# Editing a minibinder against an MABP domain-containing protein

Target, a bacterial MABP domain-containing protein or one domain of it: MATPIQQLTNQVDDNPGPKYQPPWDFLPVDTNTGVGGKYIYIGYISGDSNPVTSINFVAYSQAQANPPSGWSWTGQDLKQGAGGKFIYMIWKNGEPGKQPISALQLLVTNQPSPPYIAGYEAINQDLNQGAGGPYIWPYYSTTVQMQAKAEAILVKE

Starting minibinder, 94 residues: MRKVILYLAVYDKEGNGPFYDSVEFEFEDKKSGIKKANEKLKKVIKEFFKKFGVDKVDFDDLSKVDTGDYIFKINLYVFDSDGNLLQISPAYLN

The predicted pose of the binder on its target:
């Protein structure tokens, strides 16, 4: 069974990253890709202790002081310094009857709707909404595992 | 044509860095295209590793690579001609 994600965070910096920050691992995609502003990355810790069971991204016309009721967040605007919407990652842990989320991915693309990714569910929120860059689509999975041991980094037939 | 996006990052173990790079290219969806894509990927990865003093890369077993005082993060994304993501291949070496 895929190891769940148990914690989520953001890393923000003036320089390209993500910077090494144990025990966190980070997705390689800057949420401000193509639009300037701060370099902002989504980080995670995998583990079985209080698994993440829901992830969403929500966009607002103005900065928010609190997450939606019942959701966790870091409070980090994923567009800091770039313009466009204020966009936040939100999540829940340990929801009864829900499958643990084991993977999260970001896809930079010119496609105005999230393309299909086997094993993943798209979250229909462009992380560059209103900012004028490429589309950045989030995806989660309950079956694919983050951070597999490196076996091969080559195109499969 | 299928497409590759390769993300490359290197950190020292004190967290300094990263040196960050990405490479994107298209290739033909057939055996000869896949072979050419893989030769290009190997060349790019070898050149990236060499910048940080890593002269030997075992593409059959990346865990054998001596990364010295560095941590390498590599993510390969492969798309079909319609833009659907076919493959995500993460690698983390330290």
């Amino acid at each position: 069974m895929a190891t769940p994600i148990q914690q989520l965070t953001n890393q923000v910096d003036d320089n390209p990253g993500p910077k090494y920050q144990p025990p966190w691992d980070f997705l390689p995609v800057d949420t401000n890709t193509g639009v300037g502003g701060k370099y902002i990355y989504i980080g995670y810790i995998s583990g079985d202790s209080n698994p993440v069971t829901s992830i969403n991204f929500v966009a607002y016309s103005q900065a928010q002081a609190n997450p939606p009721s019942g959701w966790s967040w870091t409070g980090q605007d994923l567009k800091q310094g770039a313009g466009g919407k204020f966009i936040y990652m939100i999540w829940k842990n340990g929801e009864p009857g829900k499958q643990p989320i084991s993977a999260l991915q970001l896809l930079v693309t010119n496609q105005p709707s999230p393309p299909y990714i086997a094993g993943y569910e798209a979250i229909n929120q462009d992380l560059n909404q209103g900012a004028g860059g490429p589309y950045i689509w989030p995806y989660y999975s309950t079956t694919v595992q983050m951070q597999a041991k490196a076996e091969a980094i080559l195109v499969k037939e | 044509m299928r497409k590759v996006i390769l993300y490359l990052a290197v950190y020292d173990k004190e967290g300094n860095g990263p040196f960050y790079d990405s490479v994107e290219f298209e290739f033909e969806d057939k055996k000869s295209g896949i072979k050419k894509a893989n030769e290009k990927l190997k060349k790019v990865i070898k050149e990236f590793f060499k910048k940080f003093g890593v002269d030997k890369v075992d593409f059959d077993d990346l865990s054998k690579v001596d990364t010295g005082d560095y941590i390498f993060k590599i993510n390969l994304y492969v798309f079909d001609s319609d833009g659907n993501l076919l493959q995500i291949s993460p690698a983390y070496l330290n």

The site includes the target's loop from Pro16 to Pro28, a patch around Gln105 and Leu107, and a tail carrying the hydrophobic Ile153, Leu154 and Val155. All structures and binding outcomes here come from computation, and none has been measured.

## Step 1: K73F

The binder's Lys73, in strand 3, forms a salt bridge with target Asp25. Does K73F make it a better binder?

Result: No, it is predicted to be a worse one. Phe73 cannot be placed reliably, and losing the charge pair is the likely cost.

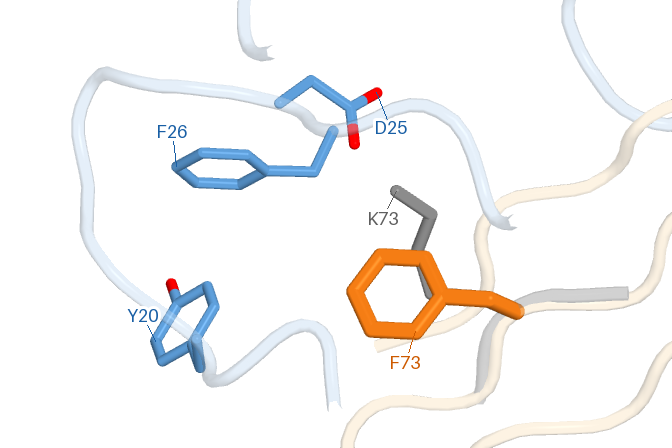
K73F overlaid on the earlier pose, with the old side chain gray, the new one orange, and target Tyr20, Asp25 and Phe26 blue. Throughout, dashed lines are the polar contacts of just the one model drawn; a bond that most other predictions lack is treated as absent in the text.

## Step 2: D12Y

The binder's Asp12, in strand 1, only grazes target Tyr20. Does D12Y strengthen binding?

Result: No, predicted binding gets weaker, and the modelled complex is uncertain. So faint an original contact does not explain the loss.

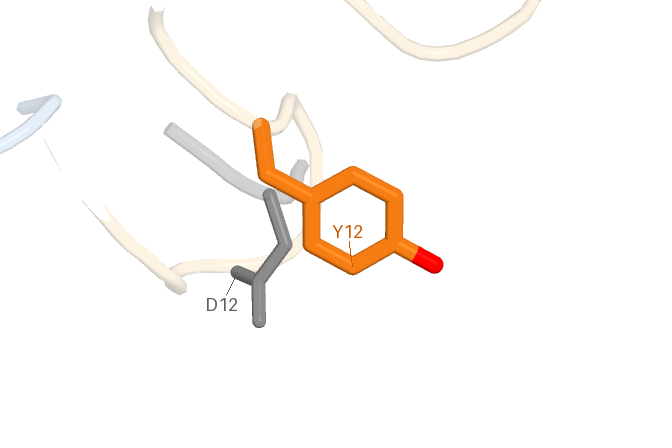
D12Y, with no target residue near enough to draw.

## Step 3: K73H

The binder's Lys73 pairs with target Asp25. Should K73H be considered a gain-of-binding variant?

Result: No, it is predicted to lose binding, with no dependable pose. Histidine is shorter than lysine and mostly neutral, so like phenylalanine it probably cannot sustain the salt bridge.

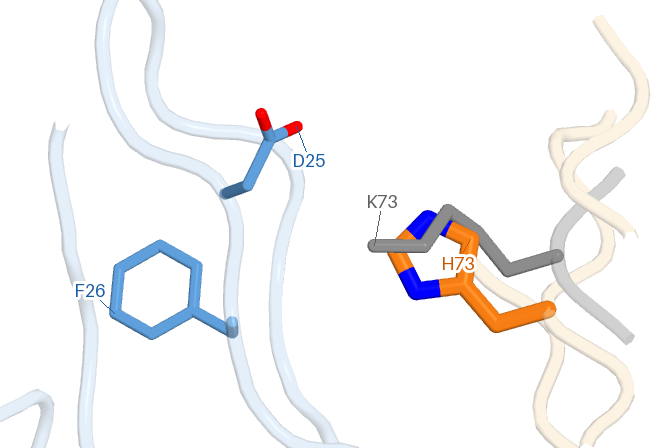
K73H beside target Asp25 and Phe26.

## Step 4: L41I

The binder's Leu41, in helix 1, brushes target Ile153, Leu154 and Val155. How does L41I change binding?

Result: It leaves predicted binding about as is. Ile41 makes the same light contacts, as might be expected of an isomer, while binder Ala91 loses target Ala150. The edit is not kept.

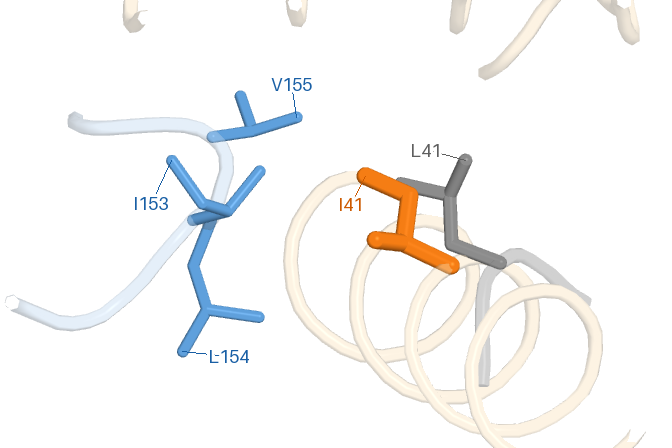
L41I beside target Ile153, Leu154 and Val155.

## Step 5: Y77S

The binder's Tyr77, in strand 3, hydrogen-bonds to target Gln105. What is the expected outcome of Y77S?

Result: Probably diminished binding. No clear pose emerges. Serine keeps a hydroxyl but is presumably too short to reach Gln105.

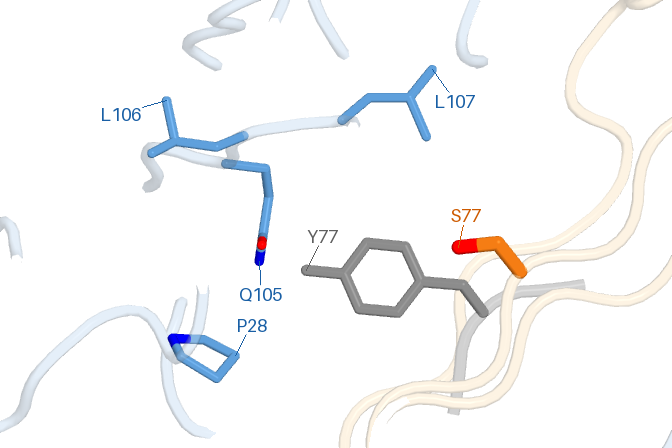
Y77S beside target Pro28, Gln105 and Leu107.

## Step 6: Y11W

The binder's Tyr11, in strand 1, lies against target Pro18, Lys19 and Tyr20 and hydrogen-bonds to that proline's backbone. Is Y11W an upgrade?

Result: Yes, a large predicted upgrade, and this becomes the best design so far. Trp11 keeps the same contacts. Binder Tyr20 gains contact with target Pro16 and a hydrogen bond to the backbone of target Pro28, while binder Leu62 loses target Ala150. The broader ring may seat the binder's sheet better against the loop.

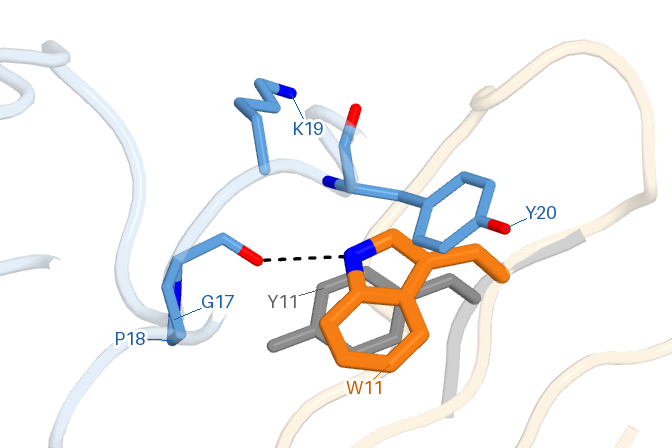
Y11W beside target Gly17, Pro18, Lys19 and Tyr20.

## Step 7: D61Q/Y77K/N84S

In the binder's loops, Asp61 has no lasting contact, while Asn84 touches target Tyr116 and hydrogen-bonds to its backbone. Binder Tyr77 meets target Pro28 and Gln105. Does D61Q/Y77K/N84S make a better binder?

Result: No, a far worse one by prediction, without a trustworthy pose. Losing Tyr77 is a plausible cause given step 5, but the edits' effects cannot be separated.

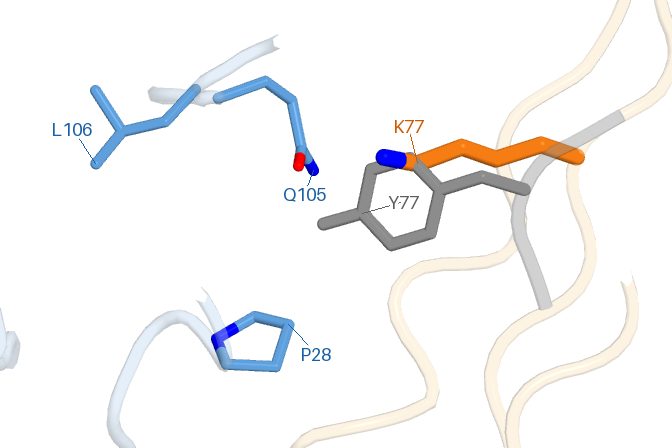
Y77K beside target Pro28, Gln105 and Leu106.

## Step 8: N38M/I74D/F79S

The binder's Asn38, in helix 1, touches target Leu154 and Val155, hydrogen-bonding to the latter's backbone. In strand 3, Ile74 and Phe79 rest on target Ile153 and Leu107, respectively. Does N38M/I74D/F79S strengthen binding?

Result: No, computed binding gets much weaker, and the binder's placement is unresolved. Methionine gives up the amide, aspartate brings charge to a hydrophobic patch, and serine removes a ring. Any of these could contribute.

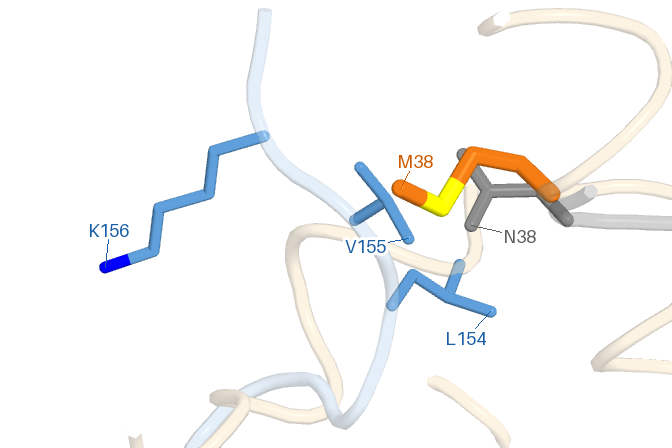
N38M overlaid on the earlier pose, beside target Leu154, Val155 and Lys156.

## Step 9: R2K

The binder's Arg2, in strand 1, just reaches target Val155 and Lys156. Is R2K a gain-of-binding variant?

Result: No, it is predicted to lose a great deal of binding, and it yields no reliable complex. The charge is retained, and the contacts offer no explanation.

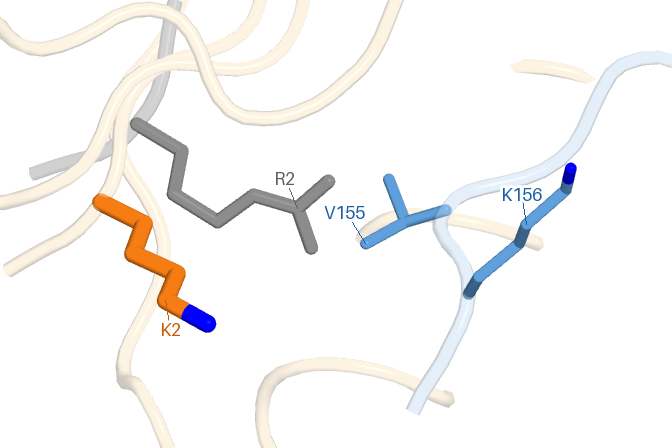
R2K beside target Val155 and Lys156.

## Step 10: N75K

The binder's Asn75, in strand 3, sits against target Pro28. How does N75K change binding?

Result: It sharply erodes predicted binding and leaves the pose in doubt. A long, charged side chain may fit poorly against the proline ring.

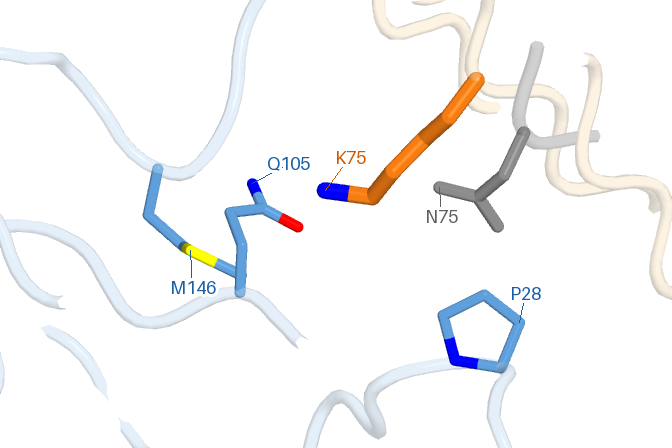
N75K beside target Pro28, Gln105 and Met146.

## Step 11: P90E

The binder's Pro90, in strand 4, skims target Met146 and Ala148. What is the expected outcome of P90E?

Result: Probably improved binding, so P90E joins Y11W in the best design so far. Glu90 touches target Gln147, though it lies near the similarly charged target Asp25. Binder Lys73 gains a hydrogen bond to the backbone of target Phe26, binder Leu85 reaches target Leu107, and binder Lys42 loses target Leu154. Relieving the strand of a proline may matter more than adding charge.

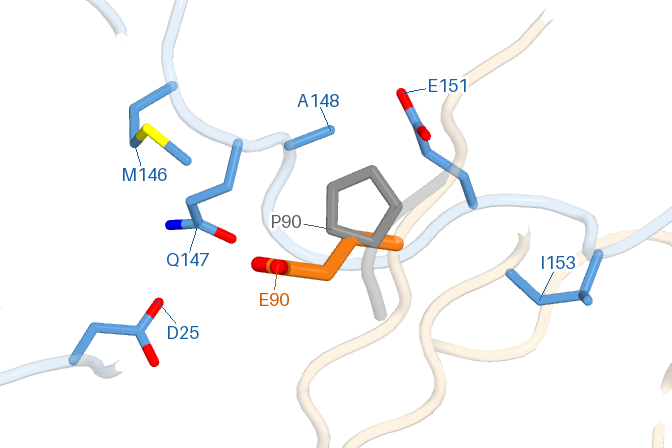
P90E beside target Asp25, Met146, Gln147 and Ala148.

## Step 12: F27L

The binder's Phe27, in strand 2, leans on target Val155. Is F27L an upgrade?

Result: No, more of a predicted sidegrade, and it is set aside. Leu27 hardly reaches Val155, while binder Arg2 gains a hydrogen bond to the backbone of target Lys156. The ring's contact seems dispensable or compensated.

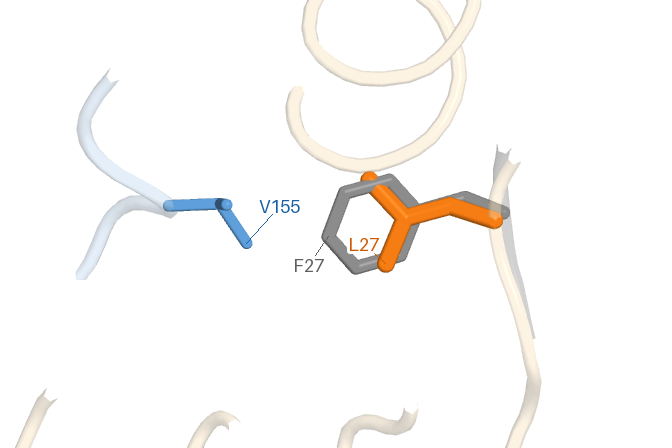
F27L beside target Val155.

## Step 13: D82N

The binder's Asp82, in a loop, hydrogen-bonds through its backbone to target Gln111. Does D82N make a better binder?

Result: No, it is predicted to be much the same, and the best design so far stands. Asn82 keeps the bond, which needs no particular side chain.

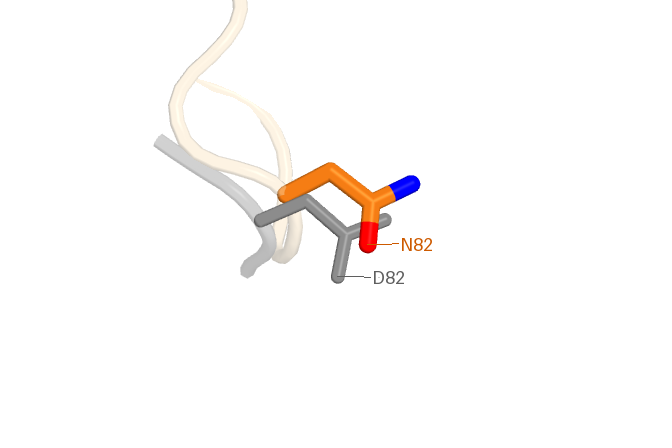
D82N, with no target residue near enough to draw.

## Step 14: A9I/P18R/D82N

The binder's Ala9, in strand 1, has no consistent contact. Its Pro18, in strand 2, touches target Gly17, Pro18 and Lys19, and its Asp82 backbone bonds to target Gln111. Does A9I/P18R/D82N strengthen binding?

Result: Yes, it strengthens predicted binding, and all three edits carry forward. Ile9 reaches target Pro18. Arg18 forms a salt bridge with target Asp13 and hydrogen-bonds to the target backbone at Asn15, Pro16 and Gly17, a good use of arginine's many donors. Asn82 keeps its bond and is neutral alone, so the gain probably comes from A9I, P18R or both.

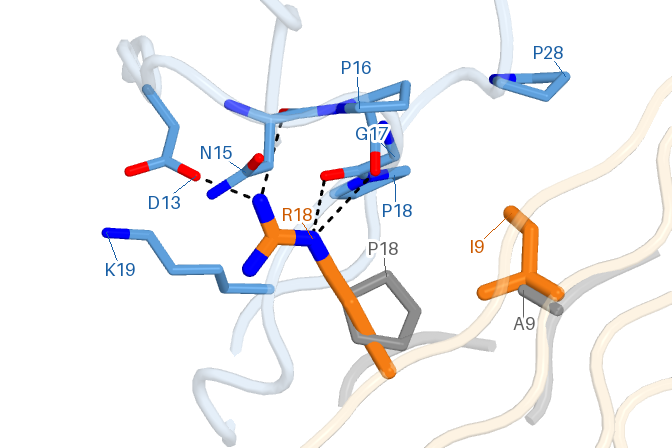
P18R and A9I beside target Asp13, Asn15, Pro16, Gly17 and Pro18.

## Step 15: L62F/F79Y/A91V

The binder's Leu62, in a loop, and Ala91, in strand 4, touch target Ile153, while its Phe79 meets target Leu107. Should L62F/F79Y/A91V count as a gain-of-binding variant?

Result: No, it loses binding in the prediction. The new residues keep those partners, and binder Arg2 gains a bond to the backbone of target Lys156. However, binder Tyr20 loses target Pro18, and binder Asn84 loses target Tyr116. The added bulk may shift the fit.

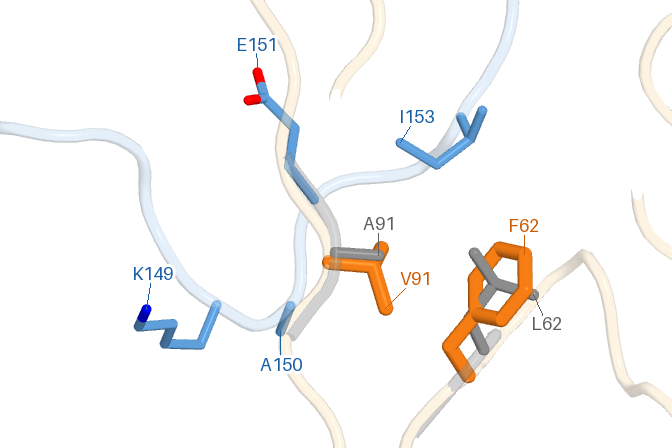
A91V and L62F beside target Ala150, Glu151 and Ile153.

## Step 16: R18Q/Y20L/A91V

The binder's Arg18 holds target Asp13 and the adjoining loop. Its Tyr20, also in strand 2, covers target Pro16 to Pro18 and bonds to the backbone of target Pro28. Its Ala91 touches target Ile153. How does R18Q/Y20L/A91V change binding?

Result: It severely erodes modelled binding. Gln18 retains only target Lys19 and a bond to the Pro16 backbone, Leu20 merely grazes target Gly17, and Val91 keeps its partner. Binder Tyr77 loses target Pro28, and binder Leu85 loses target Leu107 and Tyr116. A loosened hold on the loop is the likely cause, though no edit is isolated.

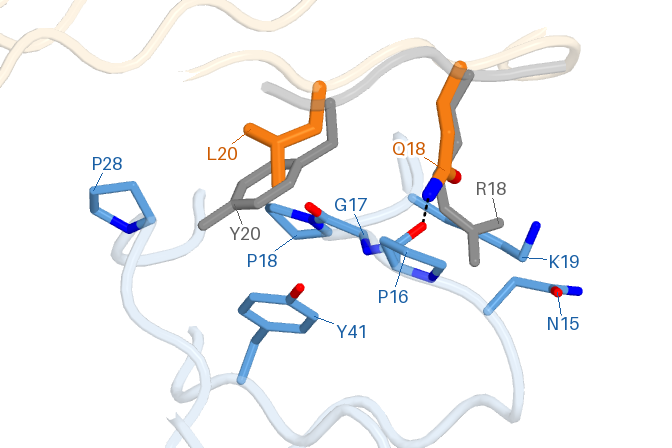
R18Q and Y20L beside target Asn15 to Lys19 and Pro28.

## Step 17: R2K/Y20K/Q87N

The binder's Arg2 brushes target Val155 and Lys156, and its Tyr20 links target Pro16 to Pro18 with Pro28. Its Gln87, in strand 4, hydrogen-bonds to the backbone of target Leu154 and Lys156. What is the expected outcome of R2K/Y20K/Q87N?

Result: Probably diminished binding. Lys20 keeps only target Pro16 and Gly17, and neither Lys2 nor Asn87 holds a contact. Binder Leu41 and Val78 slip off the tail, while binder Asp61 meets the like-charged target Glu151. The missing ring and shorter amide may both contribute, as may R2K, which is unfavorable alone.

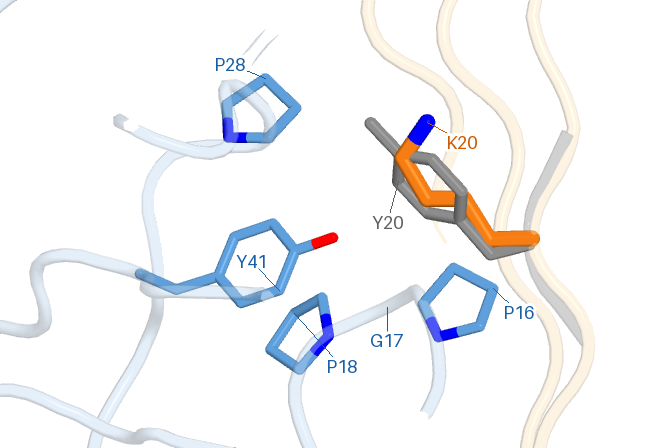
Y20K beside target Pro16, Gly17, Pro18 and Pro28.

## Step 18: E90K

The binder's Glu90 lies near target Asp25, touches target Gln147 and now bonds through its backbone to target Glu151. Is E90K an upgrade?

Result: No, it is computed to be a sidegrade, so Glu90 stays. Lys90 avoids the like-charge pairing and adds a backbone-to-backbone bond with Glu151, but loses Gln147. Binder Asn84 and Leu85 lose their bonds to target Tyr116. Opposite charges fare alike, suggesting that the backbone matters more here.

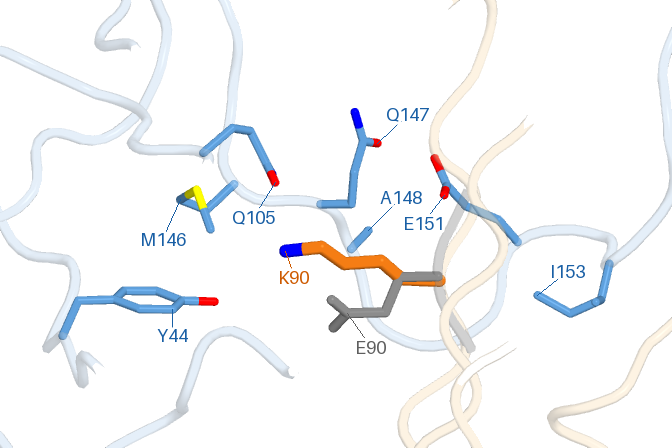
E90K beside target Met146, Gln147, Ala148 and Glu151.

## What this target wants

The best design overall comes from step 14. It carries A9I/Y11W/P18R/D82N/P90E and is predicted to bind far better than the start, with a confidently modelled interface.

Final sequence: MRKVILYLIVWDKEGNGRFYDSVEFEFEDKKSGIKKANEKLKKVIKEFFKKFGVDKVDFDDLSKVDTGDYIFKINLYVFDSNGNLLQISEAYLN

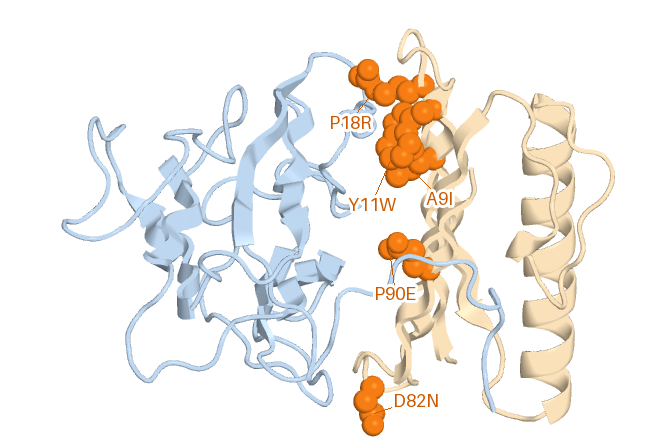
The final complex, with the target pale blue, the binder pale orange, and side chains that differ from the start as orange spheres.

Along the target's proline-rich loop, the predictions favor large aromatics and hydrogen-bond donors. The binder's Trp11 has the clearest support, while its Ile9, Arg18 and Tyr20 are tested only in combinations. In strand 3, they favor positive Lys73 opposite target Asp25, compact Asn75 against target Pro28, and Tyr77 reaching target Gln105.

The target's tail is met by the binder's hydrophobic Ile45, Leu62, Ile74, Leu76 and Val78, with the amides of Asn38 and Gln87 bonding to its backbone. Binder position 90 accepts either charge and appears better without proline.

The predictions argue against removing the charge at binder position 73, trading interface rings for small or charged side chains, and enlarging positions 62, 79 and 91 together. They also favor keeping the binder's Arg2 and Asp12, although their light contacts do not show why.